User: Which surface does this minibinder cover on its target, a bacterial DUF4279 domain-containing protein?
Target: MAELARAVASLRVVGDDLQPDDVSALLGCAPTNAWAKGDTLTSHGASRTARFGMWSLQAEEAEPGDLDAQVAAILSRLTQDETVWAEVGYRYDLDLFCGWFMKYGNEGTTIGPDTMSALGRRGIPLDIDLYGGDSERVPD
Starting binder: DDEFYSVTIRLEFEKVGDNKYKIKSVTVRLKARDDDEEVEVVAEANDERISVFGAELEIERDDDGSVRIRFVFNPKAQFRFLRRRRR

Structure prediction before any mutation:
């Protein structure tokens, strides 16, 4: 059984009423990406209207996967005040989004108890999109 | 063109002691690329194996409190079911 070949991880804060500067002020850090609902999003020359607000903070990609390191890197930049995390979770939807890219059809990775505690204390579920094989056509 | 399927997994945590958390629930969603059909399976924290359409998610708990998550992906069985064409 092989270790998870590659992983990306981002903390995401989502909401229809989300204003990025408000979230930055609450969490104490500027985002990697952010927009409000109704903003024009441009990618590869195409434009879309944002259907919801987003604030995200991305960790460095890991090869092989290392969720503990990615979570630690993200959370070390943010407030440790659990009252603030409770407010954010009340006002918005929180998750730790992961893209897990498998090279083979049987791979795994480990989540440490400190990582589970850090996410659990902050009310952050782990949301994982899993991609298999050597496919470079995996969407995102 | 080949169709690709996505698997999404959500893990929620619950407090079990002072500064101690475990996986409360595991939700697995399977979605074919370019298909609106989605299948959801929810398992309790004490489940060690979750099978959905030939894909397996195994959860192994170690004595140190860490959790090993292993994915076994059977593309033949899984993709055949999830690649049902809409007409």
């Amino acid at each position: 059984m092989a270790e998870l070949a590659r992983a990306v991880a981002s903390l995401r804060v989502v909401g229809d009423d989300l204003q990025p500067d408000d979230v930055s002020a609450l969490l104490g850090c500027a985002p990697t990406n952010a927009w409000a609902k109704g903003d024009t999003l441009t990618s590869h020359g195409a434009s879309r209207t944002a259907r919801f607000g987003m604030w995200s903070l991305q960790a460095e990609e890991a090869e092989p996967g290392d969720l503990d390191a990615q979570v630690a890197a993200i959370l070390s930049r943010l407030t440790q005040d659990e009252t603030v995390w409770a407010e954010v979770g009340y006002r918005y939807d929180l998750d730790l989004f992961c893209g897990w890219f498998m090279k083979y059809g049987n791979e795994g990775t480990t989540i440490g108890p400190d990582t589970m505690s850090a996410l659990g204390r902050r009310g952050i579920p782990l949301d994982i999109d899993l991609y298999g094989g050597d496919s470079e056509r995996v969407p995102d | 063109d080949d169709e690709f399927y996505s698997v999404t997994i959500r893990l929620e945590f619950e407090k079990v002691g002072d500064n101690k958390y475990k996986i409360k629930s595991v939700t697995v969603r399977l979605k074919a690329r370019d298909d609106d059909e989605e299948v959801e399976v929810v398992a309790e924290a004490n489940d060690e194996r979750i099978s959905v359409f030939g894909a397996e998610l195994e959860i192994e708990r170690d004595d140190d409190g860490s959790v090993r998550i292993r994915f076994v992906f059977n593309p033949k069985a899984q993709f055949r079911f999830l690649r049902r064409r809409r007409r």

Expert: It covers two strand edges and a nearby helix. Binder strand 1 pairs with the target's L126 to L130, strand 6 runs along the target's G105 to I111, and side chains reach the target helix around M116. Every structure and outcome here is predicted rather than measured.

User: The starting binder is our working design. Tighter or looser binding after substituting R10Y and R68Q?

Expert: Much looser, by prediction. R10 forms a salt bridge with target D127, while R68 forms one with target E3 and hydrogen-bonds to G108 and T110. The variant has no reliable pose. Losing both positive charges is a plausible cause, though their effects cannot be separated.

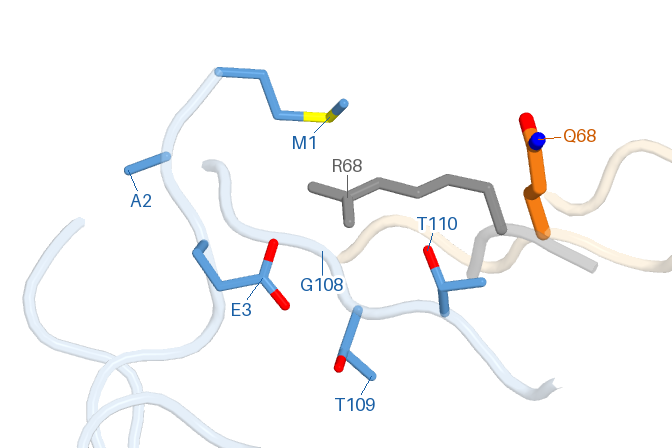
R68Q overlaid on the earlier pose near target E3, G108 and T110, with the old side chain gray, the new one orange and target residues blue. These views use one predicted model apiece and draw its polar contacts as dashes; only those that persist from model to model count as bonds in the text.

User: Estimate whether R10A, E12D and F71L together improve, impair or maintain binding.

Expert: They likely impair it severely, and the binder cannot be placed with confidence. Alanine cannot keep R10's salt bridge, and leucine replaces a ring resting on target W100, M102 and L130. E12 only grazes target P125. R10 changes in both designs so far, making it a suspect.

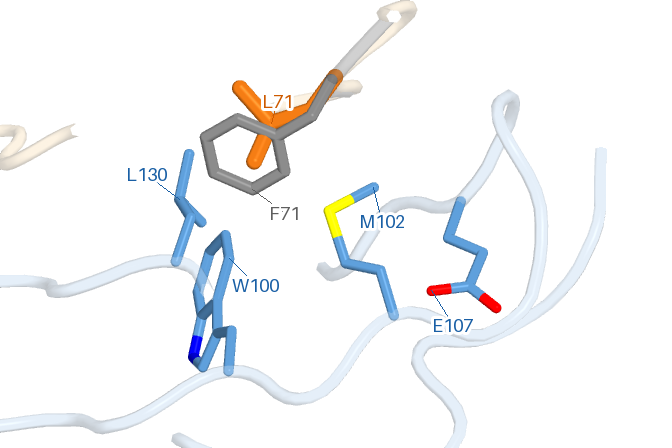
F71L beside target W100, M102, E107 and L130.

User: What is your best estimate for V7I, I69L and F73L: is binding strengthened, weakened or preserved?

Expert: Strengthened, by this estimate, so this becomes the working design. I7 keeps valine's contact with target L130. L69 still touches target I111 and now reaches W100, while L73 gains target M102. All retain their backbone hydrogen bonds. Fuller hydrophobic packing probably helps, but the credit belongs to the set.

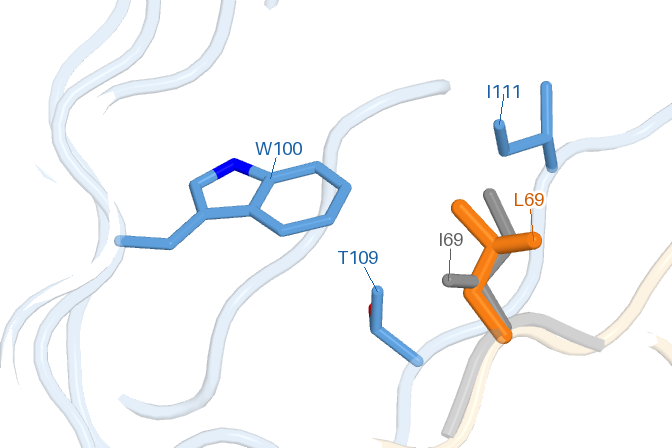
I69L beside target W100, T109 and I111.

User: In the model, do F71I and F81L tighten or loosen the complex?

Expert: They tighten the modelled complex, and both are carried into the working design. I71 keeps phenylalanine's partners, target W100, M102 and L130, so those contacts need no ring. F81 has no stable contact, whereas L81 lies against target L130, Y131 and G132.

The binder's tail also engages: L82 makes a backbone hydrogen bond with target G132, R84 meets Y131, and R86 approaches the like-charged target R6. The larger interface may explain the gain, though neither substitution is tested alone.

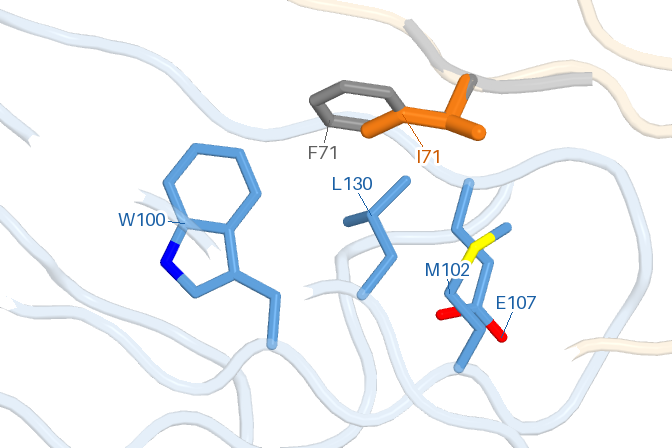
F71I beside target W100, M102, E107 and L130.

User: Tighter or looser after I9V, Q78M and R86N?

Expert: Much looser, as predicted. The shorter V9 keeps its backbone bond but loses isoleucine's packing on target I128 and L130. N86 gives up arginine's salt bridges with target E61 and E63, and position 78 makes no lasting contact either way. The binder also shifts, and its L81 leaves the target.

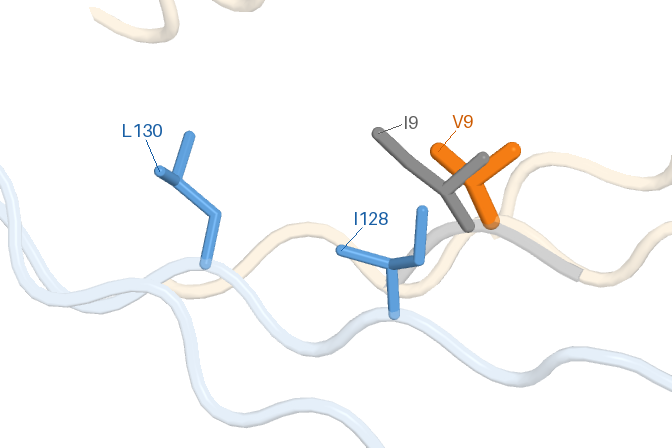
I9V beside target I128 and L130.

User: Estimate the effect of F4I with V67T.

Expert: They likely impair binding greatly. Position 4 has no consistent contact before or after. T67 stays backbone-bonded to target I111 but loses valine's packing on M116, perhaps because a hydroxyl suits that greasy neighbour poorly. Binder I9 and L69 also lose target I128 and W100, respectively.

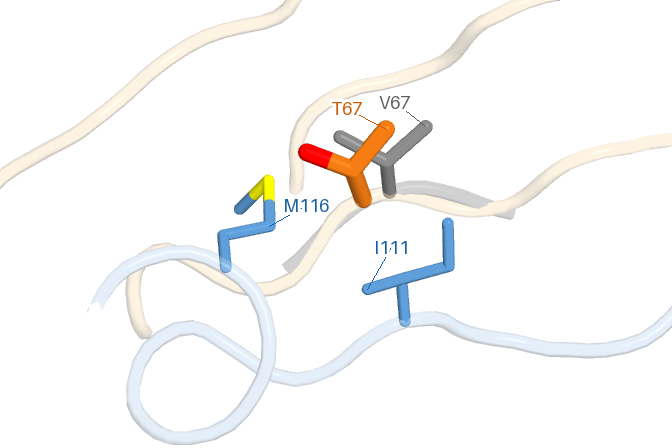
V67T beside target I111 and M116.

User: Would you expect Y21W and R85H to strengthen, weaken or preserve binding?

Expert: Roughly preserve it, by this estimate, so the working design stays. Tryptophan covers the same target helix residues as tyrosine, S117, G120 and R121, suggesting either flat ring fits. H85 loses only a glancing touch on the target's tail. Binder N19's hydrogen bond to target S117 and R86's salt bridge to E61 also disappear, at little apparent cost.

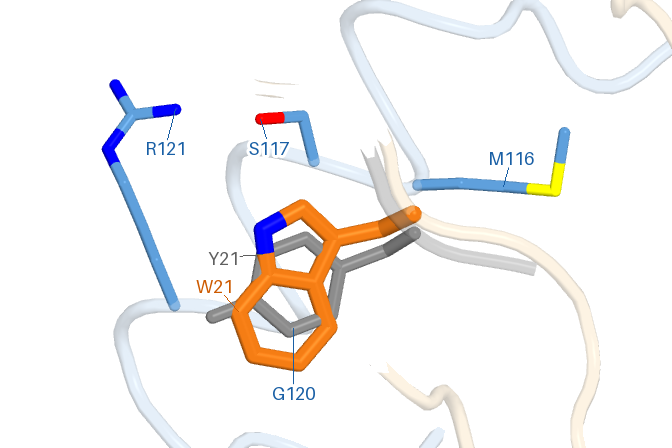
Y21W beside target S117, G120 and R121.

User: Do V67T and R86N tighten or loosen the modelled complex?

Expert: They loosen it sharply in the model, leaving no dependable pose. Threonine puts a polar group where valine meets target M116, and asparagine removes the charge that pairs with target E61 and E63. Either could contribute.

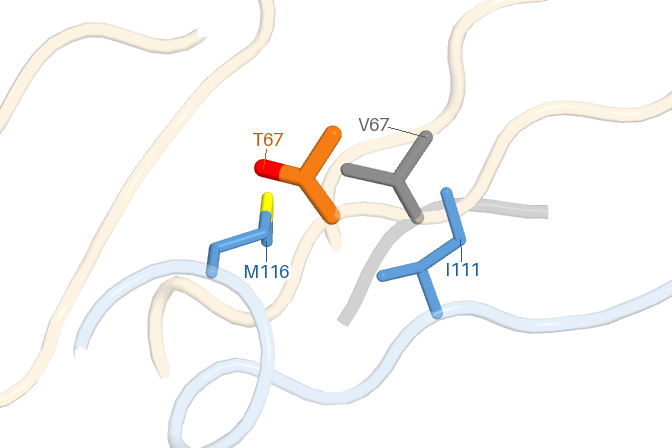
V67T overlaid on the earlier pose near target I111 and M116.

User: Tighter or looser with I9V and G65H?

Expert: Looser, by prediction. H65, like glycine, merely brushes target P113 and M116. V9 again loses side-chain contact with target I128 and L130, while binder L69 loses W100 and R68 loses its hydrogen bond to G108. Valine seems too short here, although the histidine may share the blame.

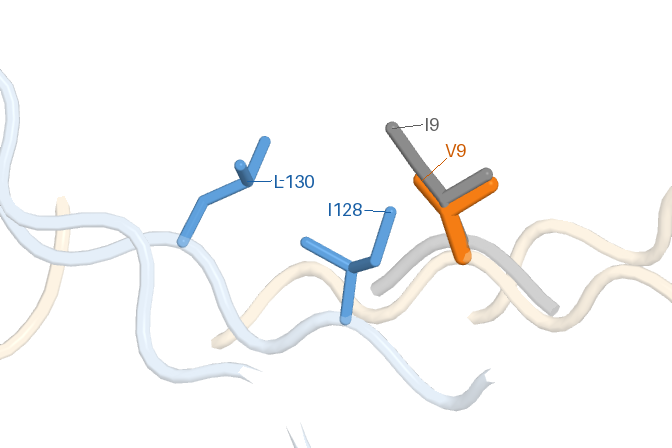
I9V next to target I128 and L130.

User: Estimate what Y21W, V67T and R85H do together.

Expert: They likely impair binding severely, and no convincing pose emerges. Y21W with R85H is about neutral, so this comparison isolates V67T as the damaging addition. Threonine is close to valine in size and shape, which suggests that the site beside target M116 needs a nonpolar side chain.

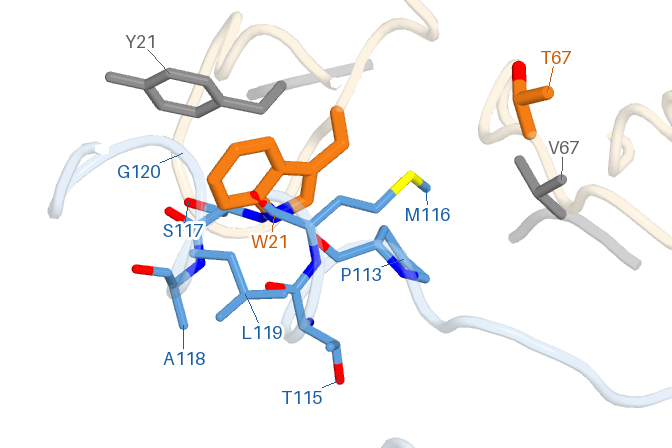
Y21W and V67T overlaid on the earlier pose near target P113, M116, S117 and G120.

User: What is your best estimate for L69R, R70K and R83K?

Expert: Greatly weakened binding, by this estimate, with the binder's placement uncertain. R70 and R83 touch target M1 and G132, and lysine conserves their charge. L69R is the likeliest culprit, since it introduces a charge where leucine nestles against target W100 and I111.

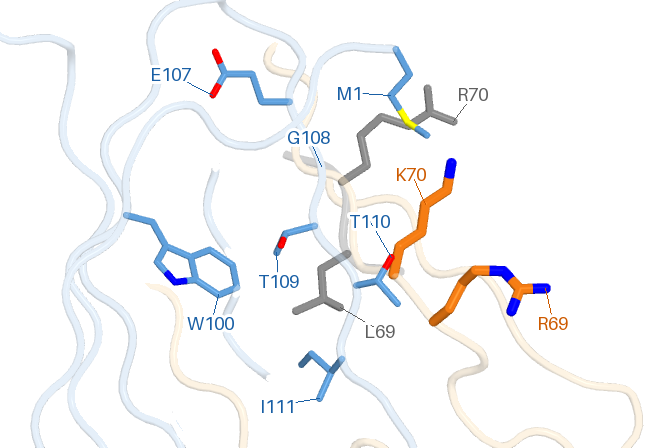
L69R and R70K overlaid on the earlier pose near target M1, W100, T109 and I111.

User: In the model, do F13E and V67F tighten or loosen the complex?

Expert: They loosen it drastically, and the predicted pose is unreliable. F13 sits on target M116, L119 and L126, an oily patch ill suited to glutamate. Phenylalanine keeps position 67 nonpolar but may be too bulky beside target M116.

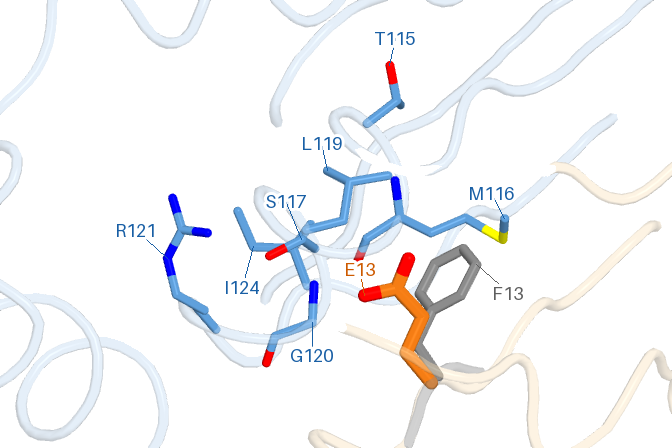
F13E overlaid on the earlier pose near target M116, L119 and I124.

User: Tighter or looser after I9R, F13I and Y21D?

Expert: Far looser, by prediction, with no trustworthy pose. Arginine brings charge toward target I128 and L130, isoleucine offers the M116 patch less surface than phenylalanine, and aspartate removes the ring lying on the target helix. Any of these could be costly.

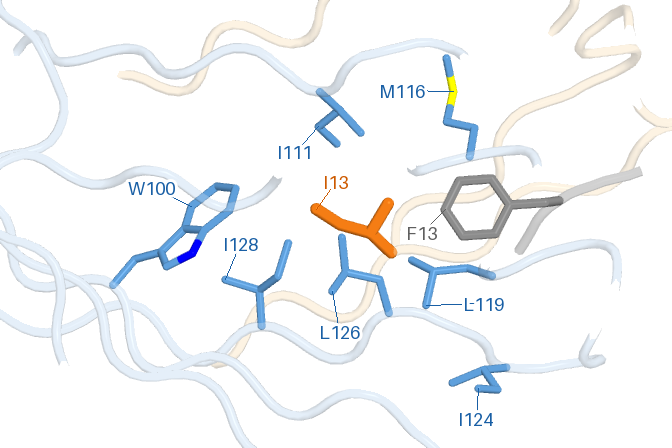
F13I overlaid on the earlier pose near target M116, L119 and L126.

User: Estimate whether L11N and S66W improve, impair or maintain binding.

Expert: They likely impair it heavily, and the model cannot settle on a placement. L11 both packs against target L126 and pairs with its backbone; asparagine is polar and less inclined to form strands. S66 only skims target T110 to P113, where tryptophan might crowd the interface.

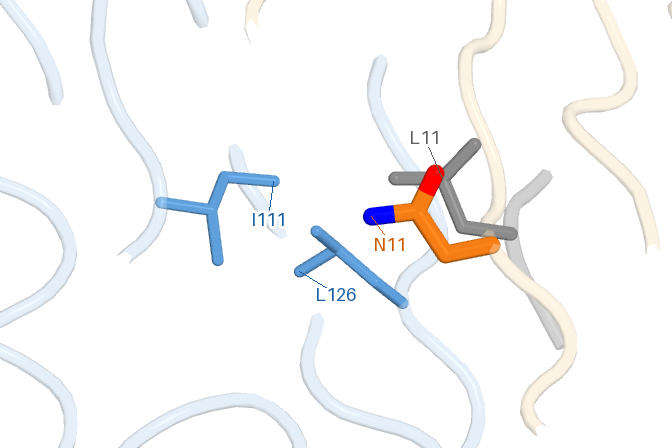
L11N overlaid on the earlier pose near target I111 and L126.

User: Would you expect I9L and L73Q to strengthen, weaken or preserve binding?

Expert: Weaken it, by this estimate. L9 retains isoleucine's contacts with target I128 and L130. Q73 keeps target G105 but loses M102, pointing tentatively to the polar glutamine. Binder R68 also loses its hold on target G108, T109 and T110, for no evident reason.

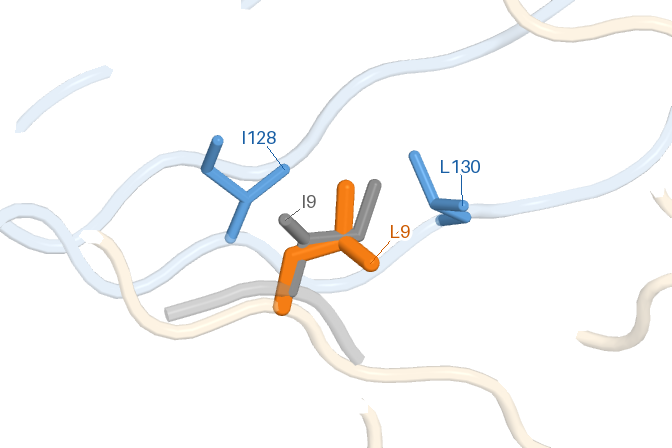
I9L beside target I128 and L130.

User: Do S66Q, R86E and R87F tighten or loosen the modelled complex?

Expert: Neither; predicted binding is about unchanged, and the working design stands. Q66 settles against target T110, which serine only skims. E86 loses the salt bridges to target E61 and E63, but also ends the like-charge encounter with R6. R87 grazes target H44, whereas F87 joins target F97, F101 and Y131. Gains may offset losses, or R86 may simply matter little.

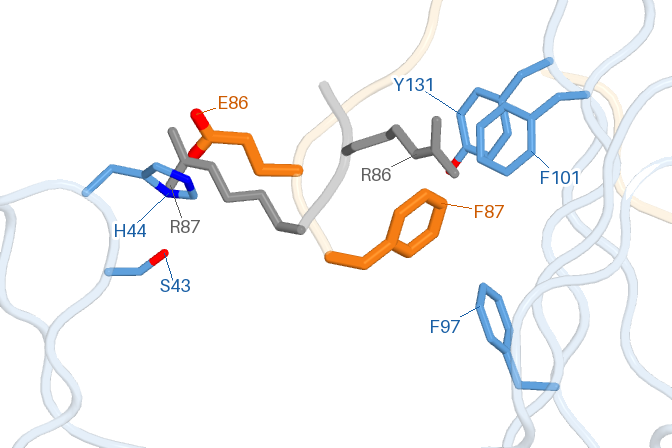
R86E and R87F, with the old binder overlaid on the new pose, near target H44, F97, F101 and Y131.

User: Tighter or looser with I9V, V67T and R86N?

Expert: Much looser in the prediction, with no credible pose. This shortens the side chain facing target I128, adds polarity beside M116 and removes the charge near E61 and E63. V67T with R86N already fares very poorly, so the result says little about I9V.

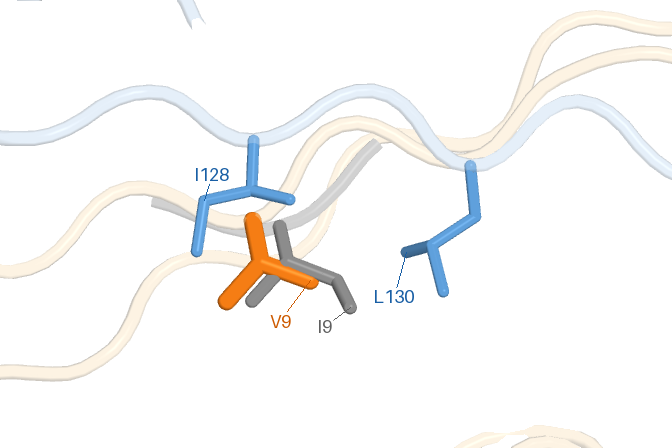
I9V near target I128 and L130.

User: Estimate the effect of L11I with L69D.

Expert: They likely impair binding severely, leaving the pose unresolved. Isoleucine keeps position 11 hydrophobic opposite target L126, though it branches differently. Aspartate beside target W100 and I111 is more suspect: as with arginine there, burying a charge is probably expensive.

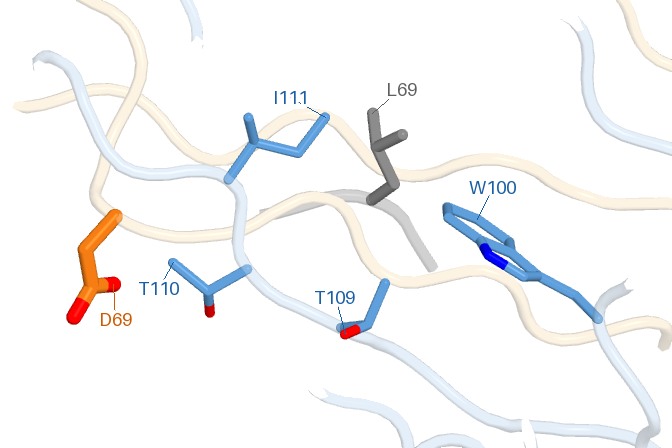
L69D overlaid on the earlier pose near target W100, T109 and I111.

User: What is your best estimate for I7F and F13T?

Expert: Greatly weakened binding, by this estimate, again without a reliable pose. Phenylalanine may crowd target L130, where valine and isoleucine both fit. Threonine is probably too small and polar to cover target M116, L119 and L126 as F13 does.

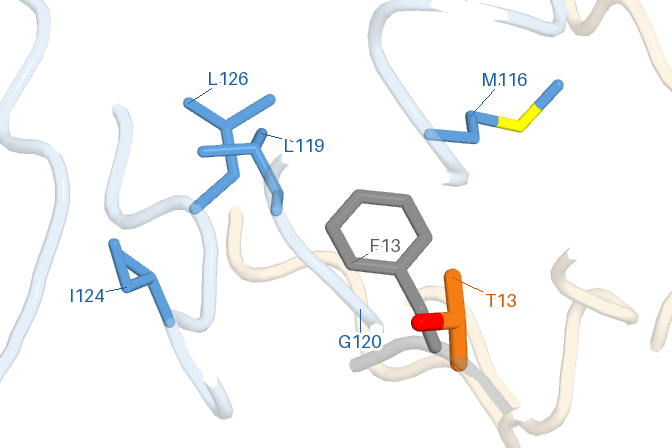
F13T overlaid on the earlier pose near target M116, L119 and L126.

User: Which design is best overall?

Expert: The working design, carrying V7I, I69L, F71I, F73L and F81L. It is predicted to bind better than the starting binder, and its modelled interface is a confident one.
Final binder: DDEFYSITIRLEFEKVGDNKYKIKSVTVRLKARDDDEEVEVVAEANDERISVFGAELEIERDDDGSVRLRIVLNPKAQFRLLRRRRR

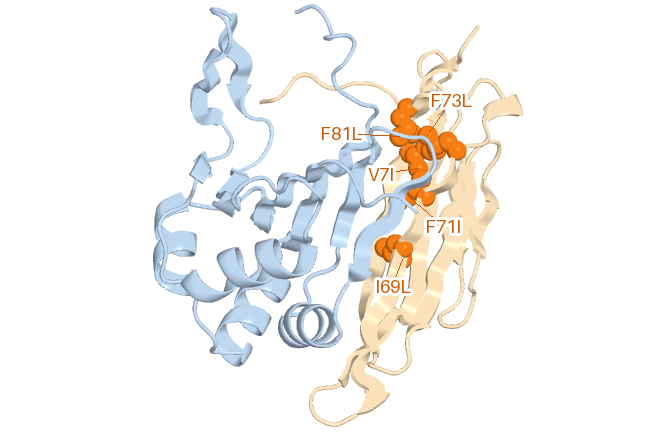
The whole final complex, with the target pale blue, the binder pale orange and side chains that differ from the start as orange spheres.

User: What does this target want from a binder?

Expert: The predictions favor backbone pairing along both target strand edges, backed by well-fitted hydrophobic side chains. On binder strand 1, that means I7, I9 and L11 against target L130, I128 and L126, with F13 covering M116 and L119. On strand 6, it means V67 beside target M116, and L69, I71 and L73 across I111, W100 and M102. Binder L81 extends the interface to target Y131 and G132.

Around that core, they favor keeping R10 and R68 opposite target D127 and E3, and an aromatic ring at binder position 21. The binder's last few residues appear more flexible in what they accept.

The clearest thing to avoid is threonine at binder position 67. With less certainty, because substitutions come in groups, the predictions also disfavor polar or charged side chains at 9, 11, 13, 69 and 73, smaller ones at 9 and 13, and bulky rings at 7 and 67.